The starting design was a 126-residue nanobody (VHH) directed at an archaeal HTH iclR-type domain-containing protein, and modelling could not place it on that target with confidence. All structures and binding effects described here were computed, and none was measured.

Target sequence: MHKAKKADEEKIKAIKKALKSRPDGLWIRELARASGLDKSTVSRYMSSYLASETQQEFLGRNKIIRLK

Starting nanobody: QVQLVESGGGLVQPGGSLRLSCAASGSISSINYIGWYRQAPGKQRELVAHIIGRFFTRYADSVKGRFTISRDNAKNTVYLQMNSLKPEDTAVYYCNEASSDEVGADGPPRGGETSWGQGTQVTVSS

Folding the sequences together gives this model.
Amino acid sequence: MHKAKKADEEKIKAIKKALKSRPDGLWIRELARASGLDKSTVSRYMSSYLASETQQEFLGRNKIIRLK
Amino acid sequence: QVQLVESGGGLVQPGGSLRLSCAASGSISSINYIGWYRQAPGKQRELVAHIIGRFFTRYADSVKGRFTISRDNAKNTVYLQMNSLKPEDTAVYYCNEASSDEVGADGPPRGGETSWGQGTQVTVSS
């Protein structure tokens, strides 16, 4: 089963809720903590399902994220 | 290596304003993280505000709502606008970049302490 082919709507809701609580942005690990998801799951969602709805700025291997 | 030089400090009364400048020796468009820090006598240096790229800004709770960080890539300068200054804002202010690996996932940069400029003194007293 391709894990990347179907988004979990509960995870999307949790990530968006966290991003709405901090409109000035969250670092990826802050977003993971606030959404209750592990960093690898959040990172995958940021590069796929939520890429078009967010602004993301890289700082090396880290990134900061906010809703558009 | 781009060098960053602080200026704009001075003596100001409580409630006053100052604008600090962090001028780069080269293009700051290649620098993704610039932070303003301050150190009062006998205290550890603390992060005051940072800007990442053009739009991501964050502030220490003690200055939120009073200070604004901004970036002018055409002038190769990052500014810290300080309003409603208080005596506890008295410190030497420094700007510095951080390497990408030194910005912690959970907070301010931890390992970008390789070199610091002379800073600019801000004194708030009546």
């Amino acid at each position: 089963m391709h894990k990347a082919k179907k988004a979990d709507e509960e995870k999307i809701k949790a990530i968006k809720k966290a991003l709405k609580s901090r409109p000035d942005g969250l670092w990826i690990r802050e977003l993971a903590r606030a959404s209750g998801l592990d960093k690898s799951t959040v990172s995958r969602y940021m590069s796929s399902y939520l890429a078009s709805e967010t602004q993301q700025e890289f700082l090396g291997r880290n990134k900061i994220i906010r809703l558009k | 290596q781009v060098q960053l030089v602080e200026s704009g400090g001075g003596l100001v009364q409580p409630g006053g304003s100052l604008r600090l400048s962090c001028a780069a020796s080269g293009s700051i468009s290649s620098i993704n993280y610039i932070g303003w820090y301050r150190q009062a006598p006998g205290k550890q240096r603390e992060l005051v505000a940072h800007i990442i790229g053009r739009f991501f800004t964050r502030y220490a709770d003690s200055v939120k709502g009073r200070f604004t960080i901004s970036r002018d890539n055409a002038k190769n300068t990052v500014y810290l606008q300080m309003n409603s200054l208080k005596p506890e804002d008295t410190a030497v202010y420094y700007c510095n970049e951080a390497s990408s690996d030194e910005v912690g996932a959970d907070g301010p940069p931890r390992g970008g302490e390789t070199s610091w400029g002379q800073g600019t003194q801000v004194t708030v007293s009546s």

Numbering runs sequentially along each chain rather than by an antibody scheme. All mutations were in the nanobody, and each step was compared with the parent sequence, meaning the best design up to that point.

## Step 1: F56D

F56D replaced an aromatic CDR2 residue, whose contacts were unknown, with a small acidic one. The variant behaved as a compromised binder in the prediction and was discarded. It too lacked a reliable pose, so no contact could explain the decline, although exchanging hydrophobic surface for a charge may have contributed.

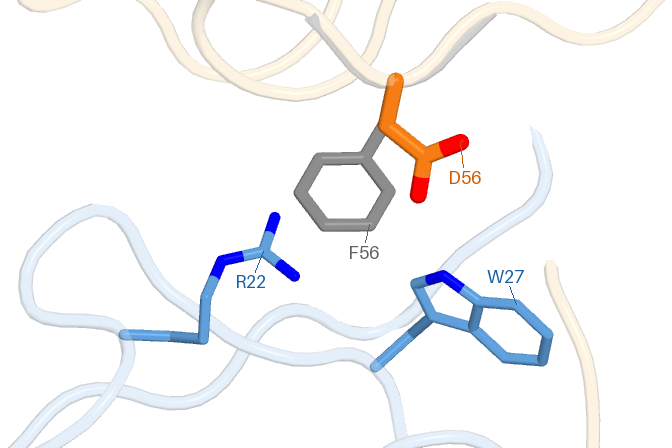
F56D near target R22 and W27, with the old binder overlaid on the new pose (old side chain gray, new one orange, target residues blue). Each close-up shows one of several predicted models, with close polar atoms joined by dashes; the text follows the consensus of the predictions, so the two can differ.

## Step 2: I52S, D101G

I52S put a small polar residue in CDR2, and D101G removed an acidic side chain from CDR3. Neither original residue had assignable contacts. With both introduced, the model showed looser binding, and the starting design was retained. The placement stayed uncertain, leaving the cause unresolved.

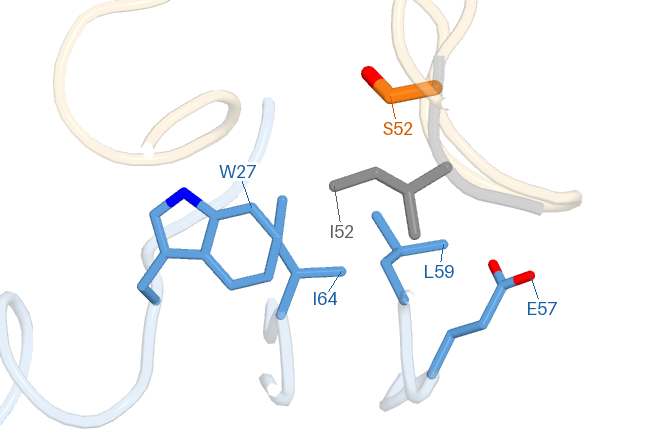
I52S with target W27, E57, L59 and I64.

## Step 3: N32W, D106S

N32W added a large aromatic ring to CDR1, while D106S removed a charge from CDR3, again at positions with no known partners. Introducing the pair raised predicted binding, and the variant became the parent sequence. A pose could now be assigned, in which W32 lay against target L59 and G60 and S106 made no lasting contact. The new hydrophobic packing plausibly helped, but the mutations were not tested separately.

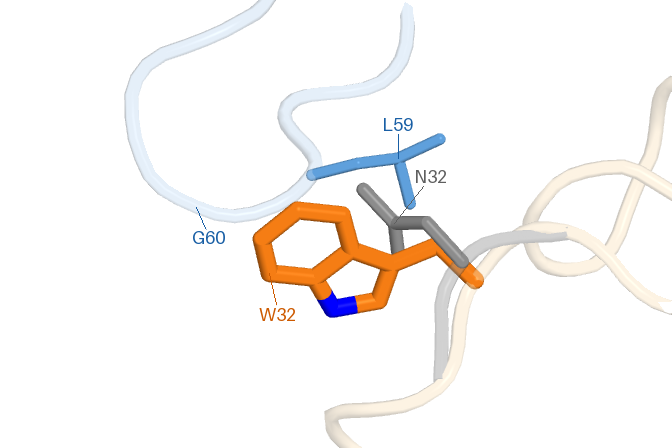
N32W with target L59 and G60, the old binder overlaid on the new pose.

## Step 4: F56M

F56M substituted a flexible hydrophobic side chain for a CDR2 ring that rested on target G25, Q55, E57, I64, I65 and R66. Relative to the parent sequence, it greatly improved predicted binding and was carried forward.

The nanobody shifted, and M56 settled against target G25, L26, W27 and I64. Binder F55 gained packing with target Q56 and I64, and binder R54 with target E57, while binder R58 lost its packing and salt bridge with target D24. Methionine probably fitted between the target's loop and strand in a way that let its neighbours engage the strands.

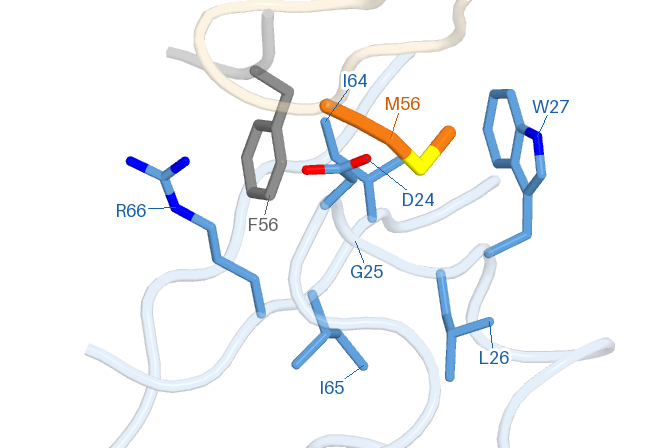
F56M with target D24, G25, L26, W27, I64, I65 and R66.

## Step 5: M56I, T57V, D101E

M56I altered the residue nestled against target G25, L26, W27 and I64. T57V changed its neighbour, which shared a backbone-to-backbone hydrogen bond with target D24, and D101E lengthened a CDR3 residue with no stable partner. The set amounted to a large downgrade in predicted binding and was rejected.

I56 contacted target D24, G25, I64 and R66 but no longer L26 or W27. V57 only grazed target D24, E101 remained unengaged, and binder F55 gained contact with target E57. Branched isoleucine may have lacked methionine's reach, though the missing hydrogen bond could also have mattered.

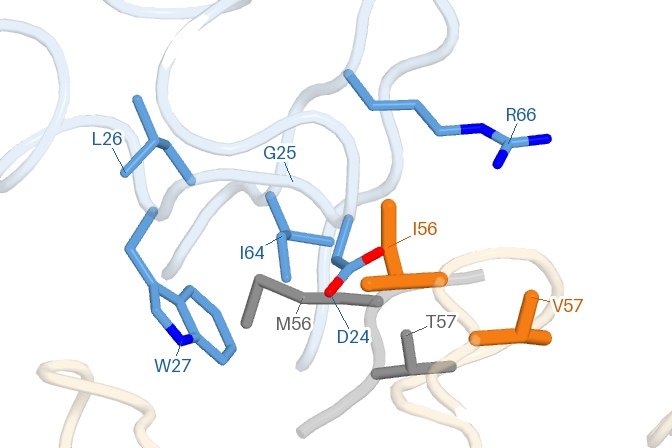
M56I and T57V with target D24, G25, L26, W27, I64 and R66.

## Step 6: G53S, F55G, T57V

Three CDR2 residues changed through G53S, F55G and T57V. G53 had brushed target E57, L59 and I64; F55 had covered target Q55, Q56, I64, I65 and R66; and T57 had hydrogen-bonded to the target D24 backbone. The variant was modelled as a severely compromised binder and was not kept. No dependable pose remained. Removing the broadly packed phenyl ring was a likely cause, though not an isolated one.

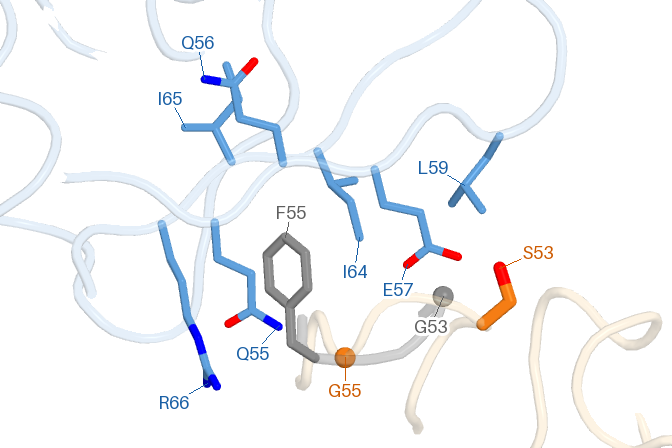
F55G and G53S overlaid on the earlier pose, with target Q55, Q56, E57, L59, I64, I65 and R66.

## Step 7: W32H, Y33L, R58S

In CDR1, W32H shrank the ring lying on target L59 and G60, and Y33L replaced one lying on target W27. R58S removed a CDR2 arginine that formed a salt bridge with target E30 and a hydrogen bond to the target G25 backbone, although it sat near the like-charged target R22. Together they gave much looser computed binding, so the parent sequence stood.

The pose moved, H32 retained only target L59, and neither L33 nor S58 held a stable contact. Binder F55 also left target Q56. Losing aromatic packing and polar anchoring at once probably accounted for the drop.

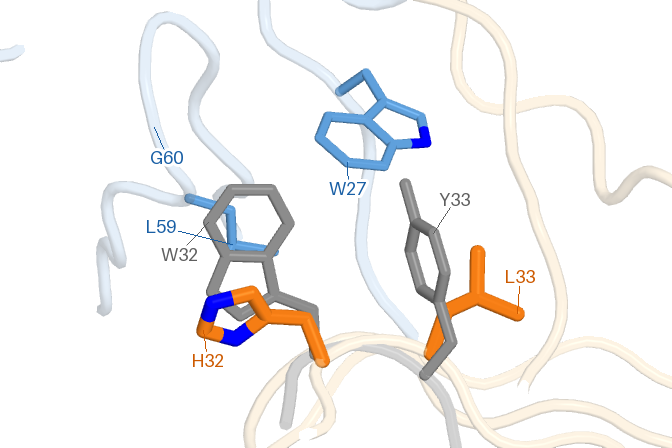
W32H and Y33L with target W27, L59 and G60.

## Step 8: V103F

V103F enlarged a CDR3 residue that made no consistent contact with the target. Introducing it left predicted binding essentially intact, and the parent sequence was unchanged. F103 found no partner either, which probably explained the indifference. Binder D101 came to rest against target W27 without evident benefit.

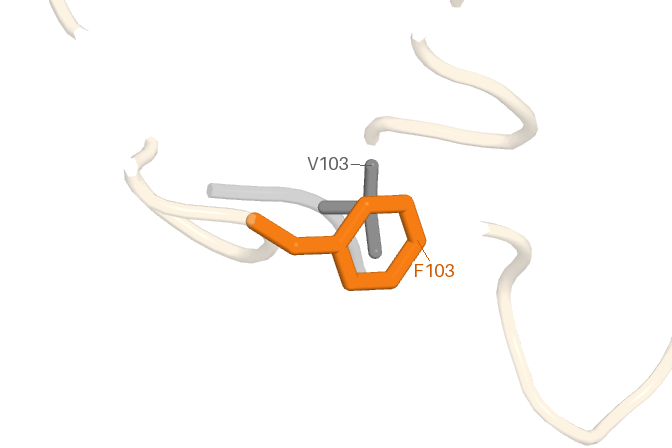
V103F, with no target residue close enough to be drawn.

## Step 9: W32N, R54L, G104Y

W32N restored the original residue where tryptophan had touched target L59 and G60. R54L replaced an arginine that packed against target E57 and shared a backbone hydrogen bond with it, and G104Y added a ring at an unengaged CDR3 position. The combination improved predicted binding and became the parent sequence.

N32 still touched target L59, and L54 preserved both interactions with target E57, suggesting that these needed no positive charge. Y104 packed against target W27 and R29 and hydrogen-bonded to R29. Tyrosine suits such a site, offering a flat face to indole and guanidinium groups along with a polar hydroxyl. It was the likeliest source of the gain, although three residues changed together.

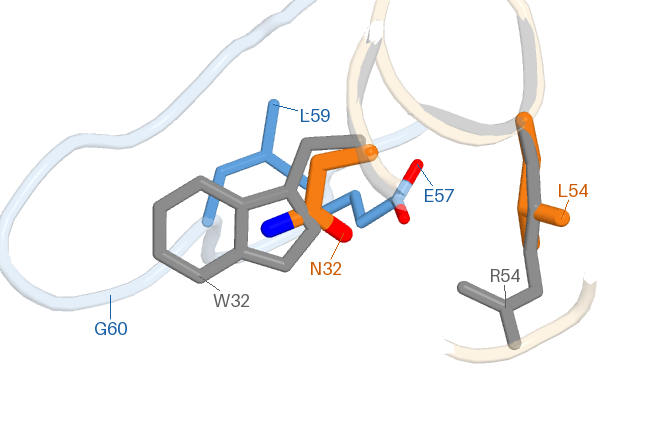
W32N and R54L with target E57, L59 and G60.

## Step 10: Y33D, R58Y, Y104F

Y33D placed an acid where tyrosine skimmed target W27 and L59. R58Y replaced the arginine bonded to target E30 and G25, and Y104F removed the hydroxyl from the ring engaging target W27 and R29. This was a major downgrade to modelled binding and was set aside. The variant could not be positioned reliably, perhaps because it gave up polar links from both CDR2 and CDR3.

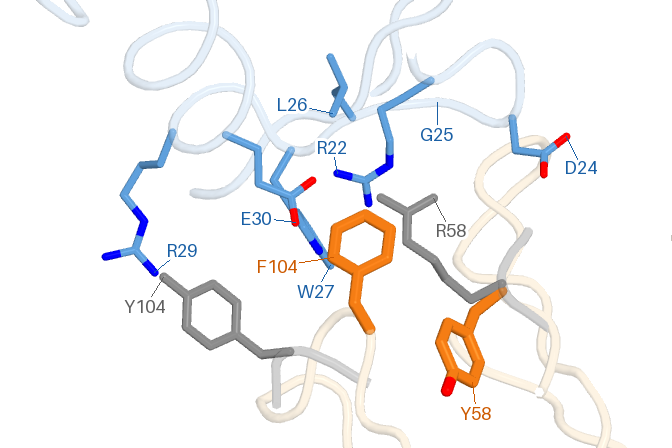
R58Y and Y104F overlaid on the earlier pose, with target R22, D24, G25, L26, W27, R29 and E30.

## Step 11: N32F, T57S, Y104F

N32F enlarged the residue touching target L59, T57S trimmed one now in only marginal contact with target D24, and Y104F again altered the partner of target W27 and R29. The variant behaved as a much weaker binder in the prediction and was discarded. Its placement was uncertain. An aromatic residue had been accommodated at position 32 before, so suspicion fell more on the missing hydroxyl or the change at position 57.

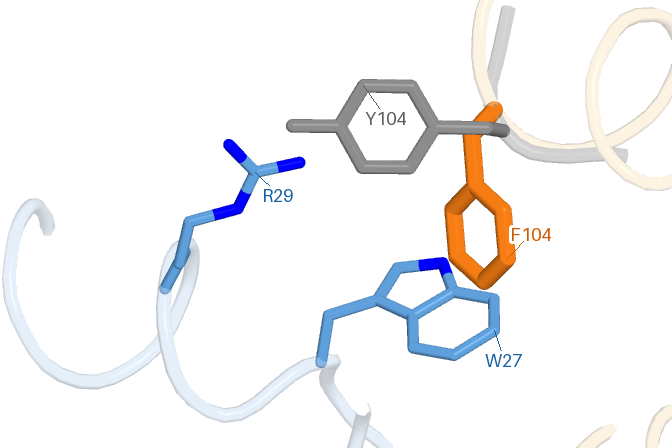
Y104F overlaid on the earlier pose, with target W27 and R29.

## Step 12: G53A, V103G, Y104I

G53A added a methyl group beside target E57, L59 and I64, and V103G removed a side chain that just reached target W27. Y104I exchanged the ring on target W27 and R29 for a branched aliphatic group. With these introduced, far looser binding was predicted, and the parent sequence was retained. No trustworthy pose emerged. Isoleucine could supply neither a flat ring nor a side-chain hydrogen bond, and alanine may have crowded the target strand.

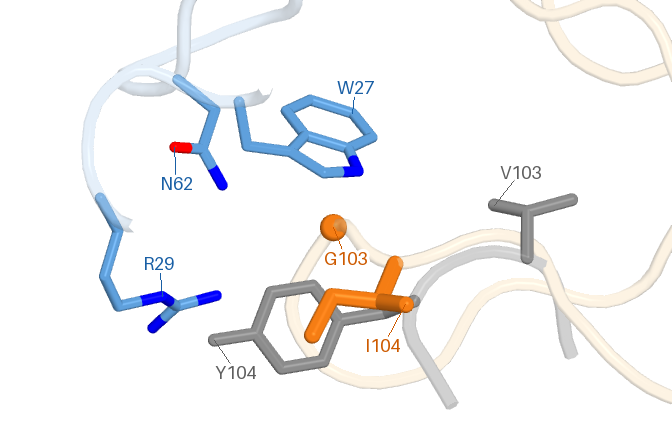
Y104I and V103G with target W27, R29 and N62.

## Step 13: G53Q, L54G, F55K

G53Q, L54G and F55K rewrote the CDR2 segment facing the target strands. There G53 approached target E57, L59 and I64, L54 bonded to target E57, and F55 spanned target Q55, Q56 and I64 to R66. Introducing them sharply lowered predicted binding, and they were dropped. The model no longer settled on a pose. Lysine would probably have been a poor match for the target's isoleucines and positive R66, though all three changes could have contributed.

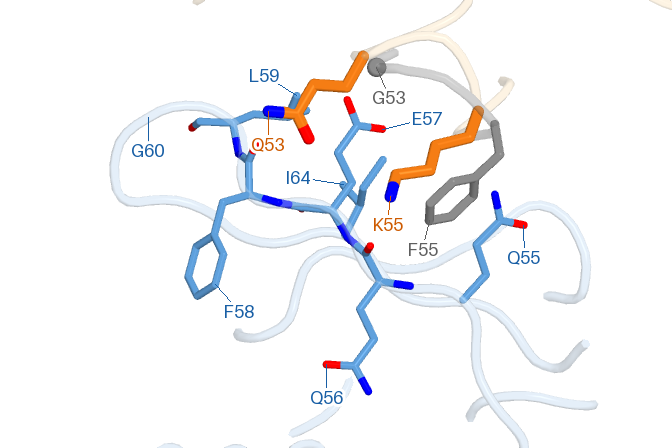
F55K and G53Q overlaid on the earlier pose, with target Q55 through G60 and I64.

## Step 14: N32L, T57G

N32L made the residue against target L59 hydrophobic, while T57G removed a side chain at a position scarcely touching target D24. The pair greatly reduced predicted binding relative to the parent sequence and was not adopted. No pose was well supported, and the modest original contacts did not explain so large an effect. Glycine may have made CDR2 too flexible.

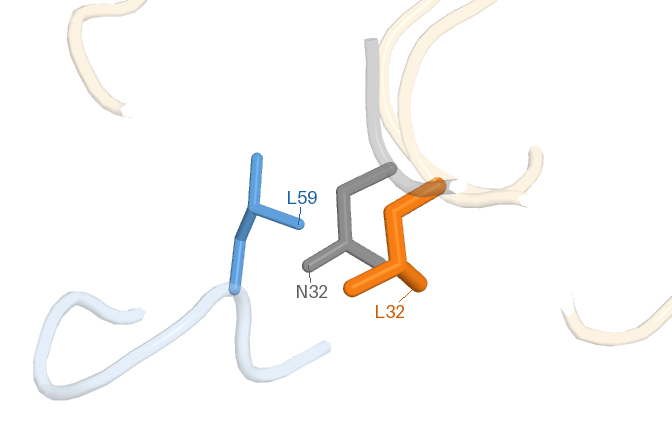
N32L with target L59.

## Step 15: Y104W

Y104W alone enlarged the ring that packed on target W27 and R29 and hydrogen-bonded to R29. It represented a steep downgrade in computed binding and was rejected. W104 kept both packing partners and added target N62, but the hydrogen bond disappeared. This suggested that tyrosine's hydroxyl or its particular fit mattered more than additional aromatic surface.

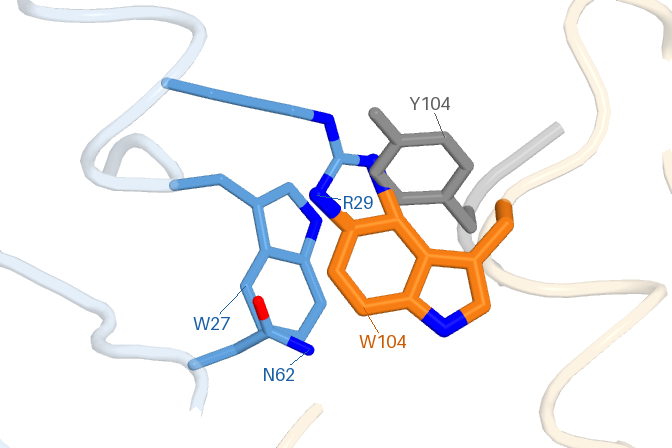
Y104W with target W27, R29 and N62.

## Step 16: I52F, R58L, Y104P

I52F enlarged a CDR2 residue resting on target W27. R58L replaced the partner of target E30 and G25, and Y104P replaced that of target W27 and R29. The variant was predicted to be a badly compromised binder and was not kept. It had no credible pose, plausibly because leucine and proline could not reproduce the polar bonds, while phenylalanine may have crowded target W27.

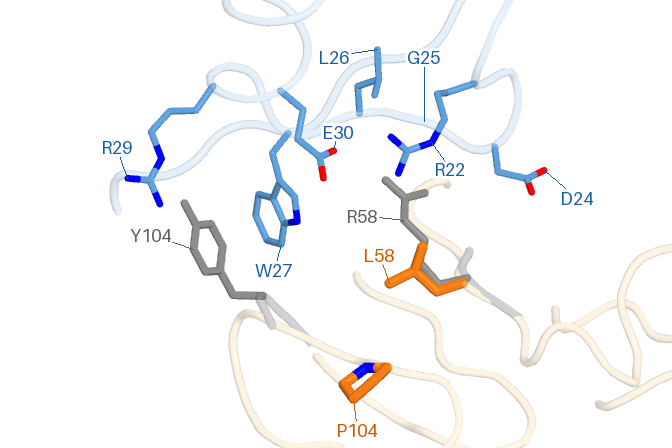
R58L and Y104P overlaid on the earlier pose, with target R22, D24, G25, L26, W27, R29 and E30.

## Final design and target preferences

The best design was that of step 9, which differed from the start by R54L, F56M, G104Y and D106S. Its interface was modelled with confidence, and its predicted binding was far better than that of the starting design.

Final nanobody: QVQLVESGGGLVQPGGSLRLSCAASGSISSINYIGWYRQAPGKQRELVAHIIGLFMTRYADSVKGRFTISRDNAKNTVYLQMNSLKPEDTAVYYCNEASSDEVYASGPPRGGETSWGQGTQVTVSS

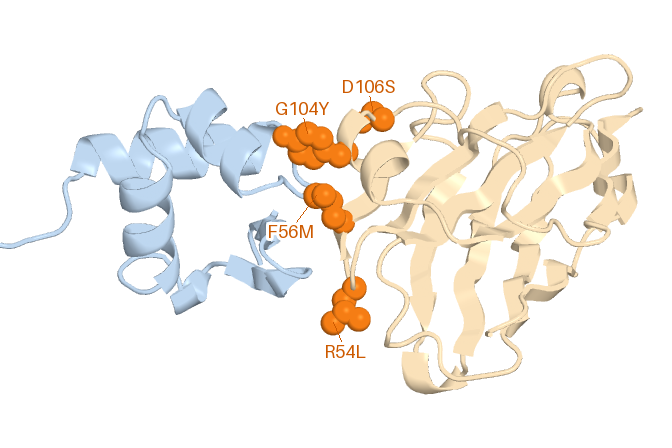
The final complex, with the target pale blue, the binder pale orange and side chains differing from the start shown as orange spheres.

The predictions favored an interface carried mainly by CDR2, with hydrophobic packing flanked by polar bonds. They preferred a flexible methionine at binder position 56, against target G25, L26, W27 and I64, and a tyrosine at 104, packed on target W27 and R29 and hydrogen-bonded to R29. Single mutations supported both choices.

Evidence from combined mutations also favored an aromatic F55 over the target strands, R58 paired with target E30 and the G25 backbone, and I52 against target W27. Binder position 54 held target E57 with either arginine or leucine, and asparagine sufficed at 32 beside target L59.

The predictions argued against charge or branching at binder position 56, replacing Y104 even with another aromatic residue, and removing F55 or R58. Changes to binder G53, T57 and Y33 also appeared only in variants with weaker predicted binding, though none was tested alone.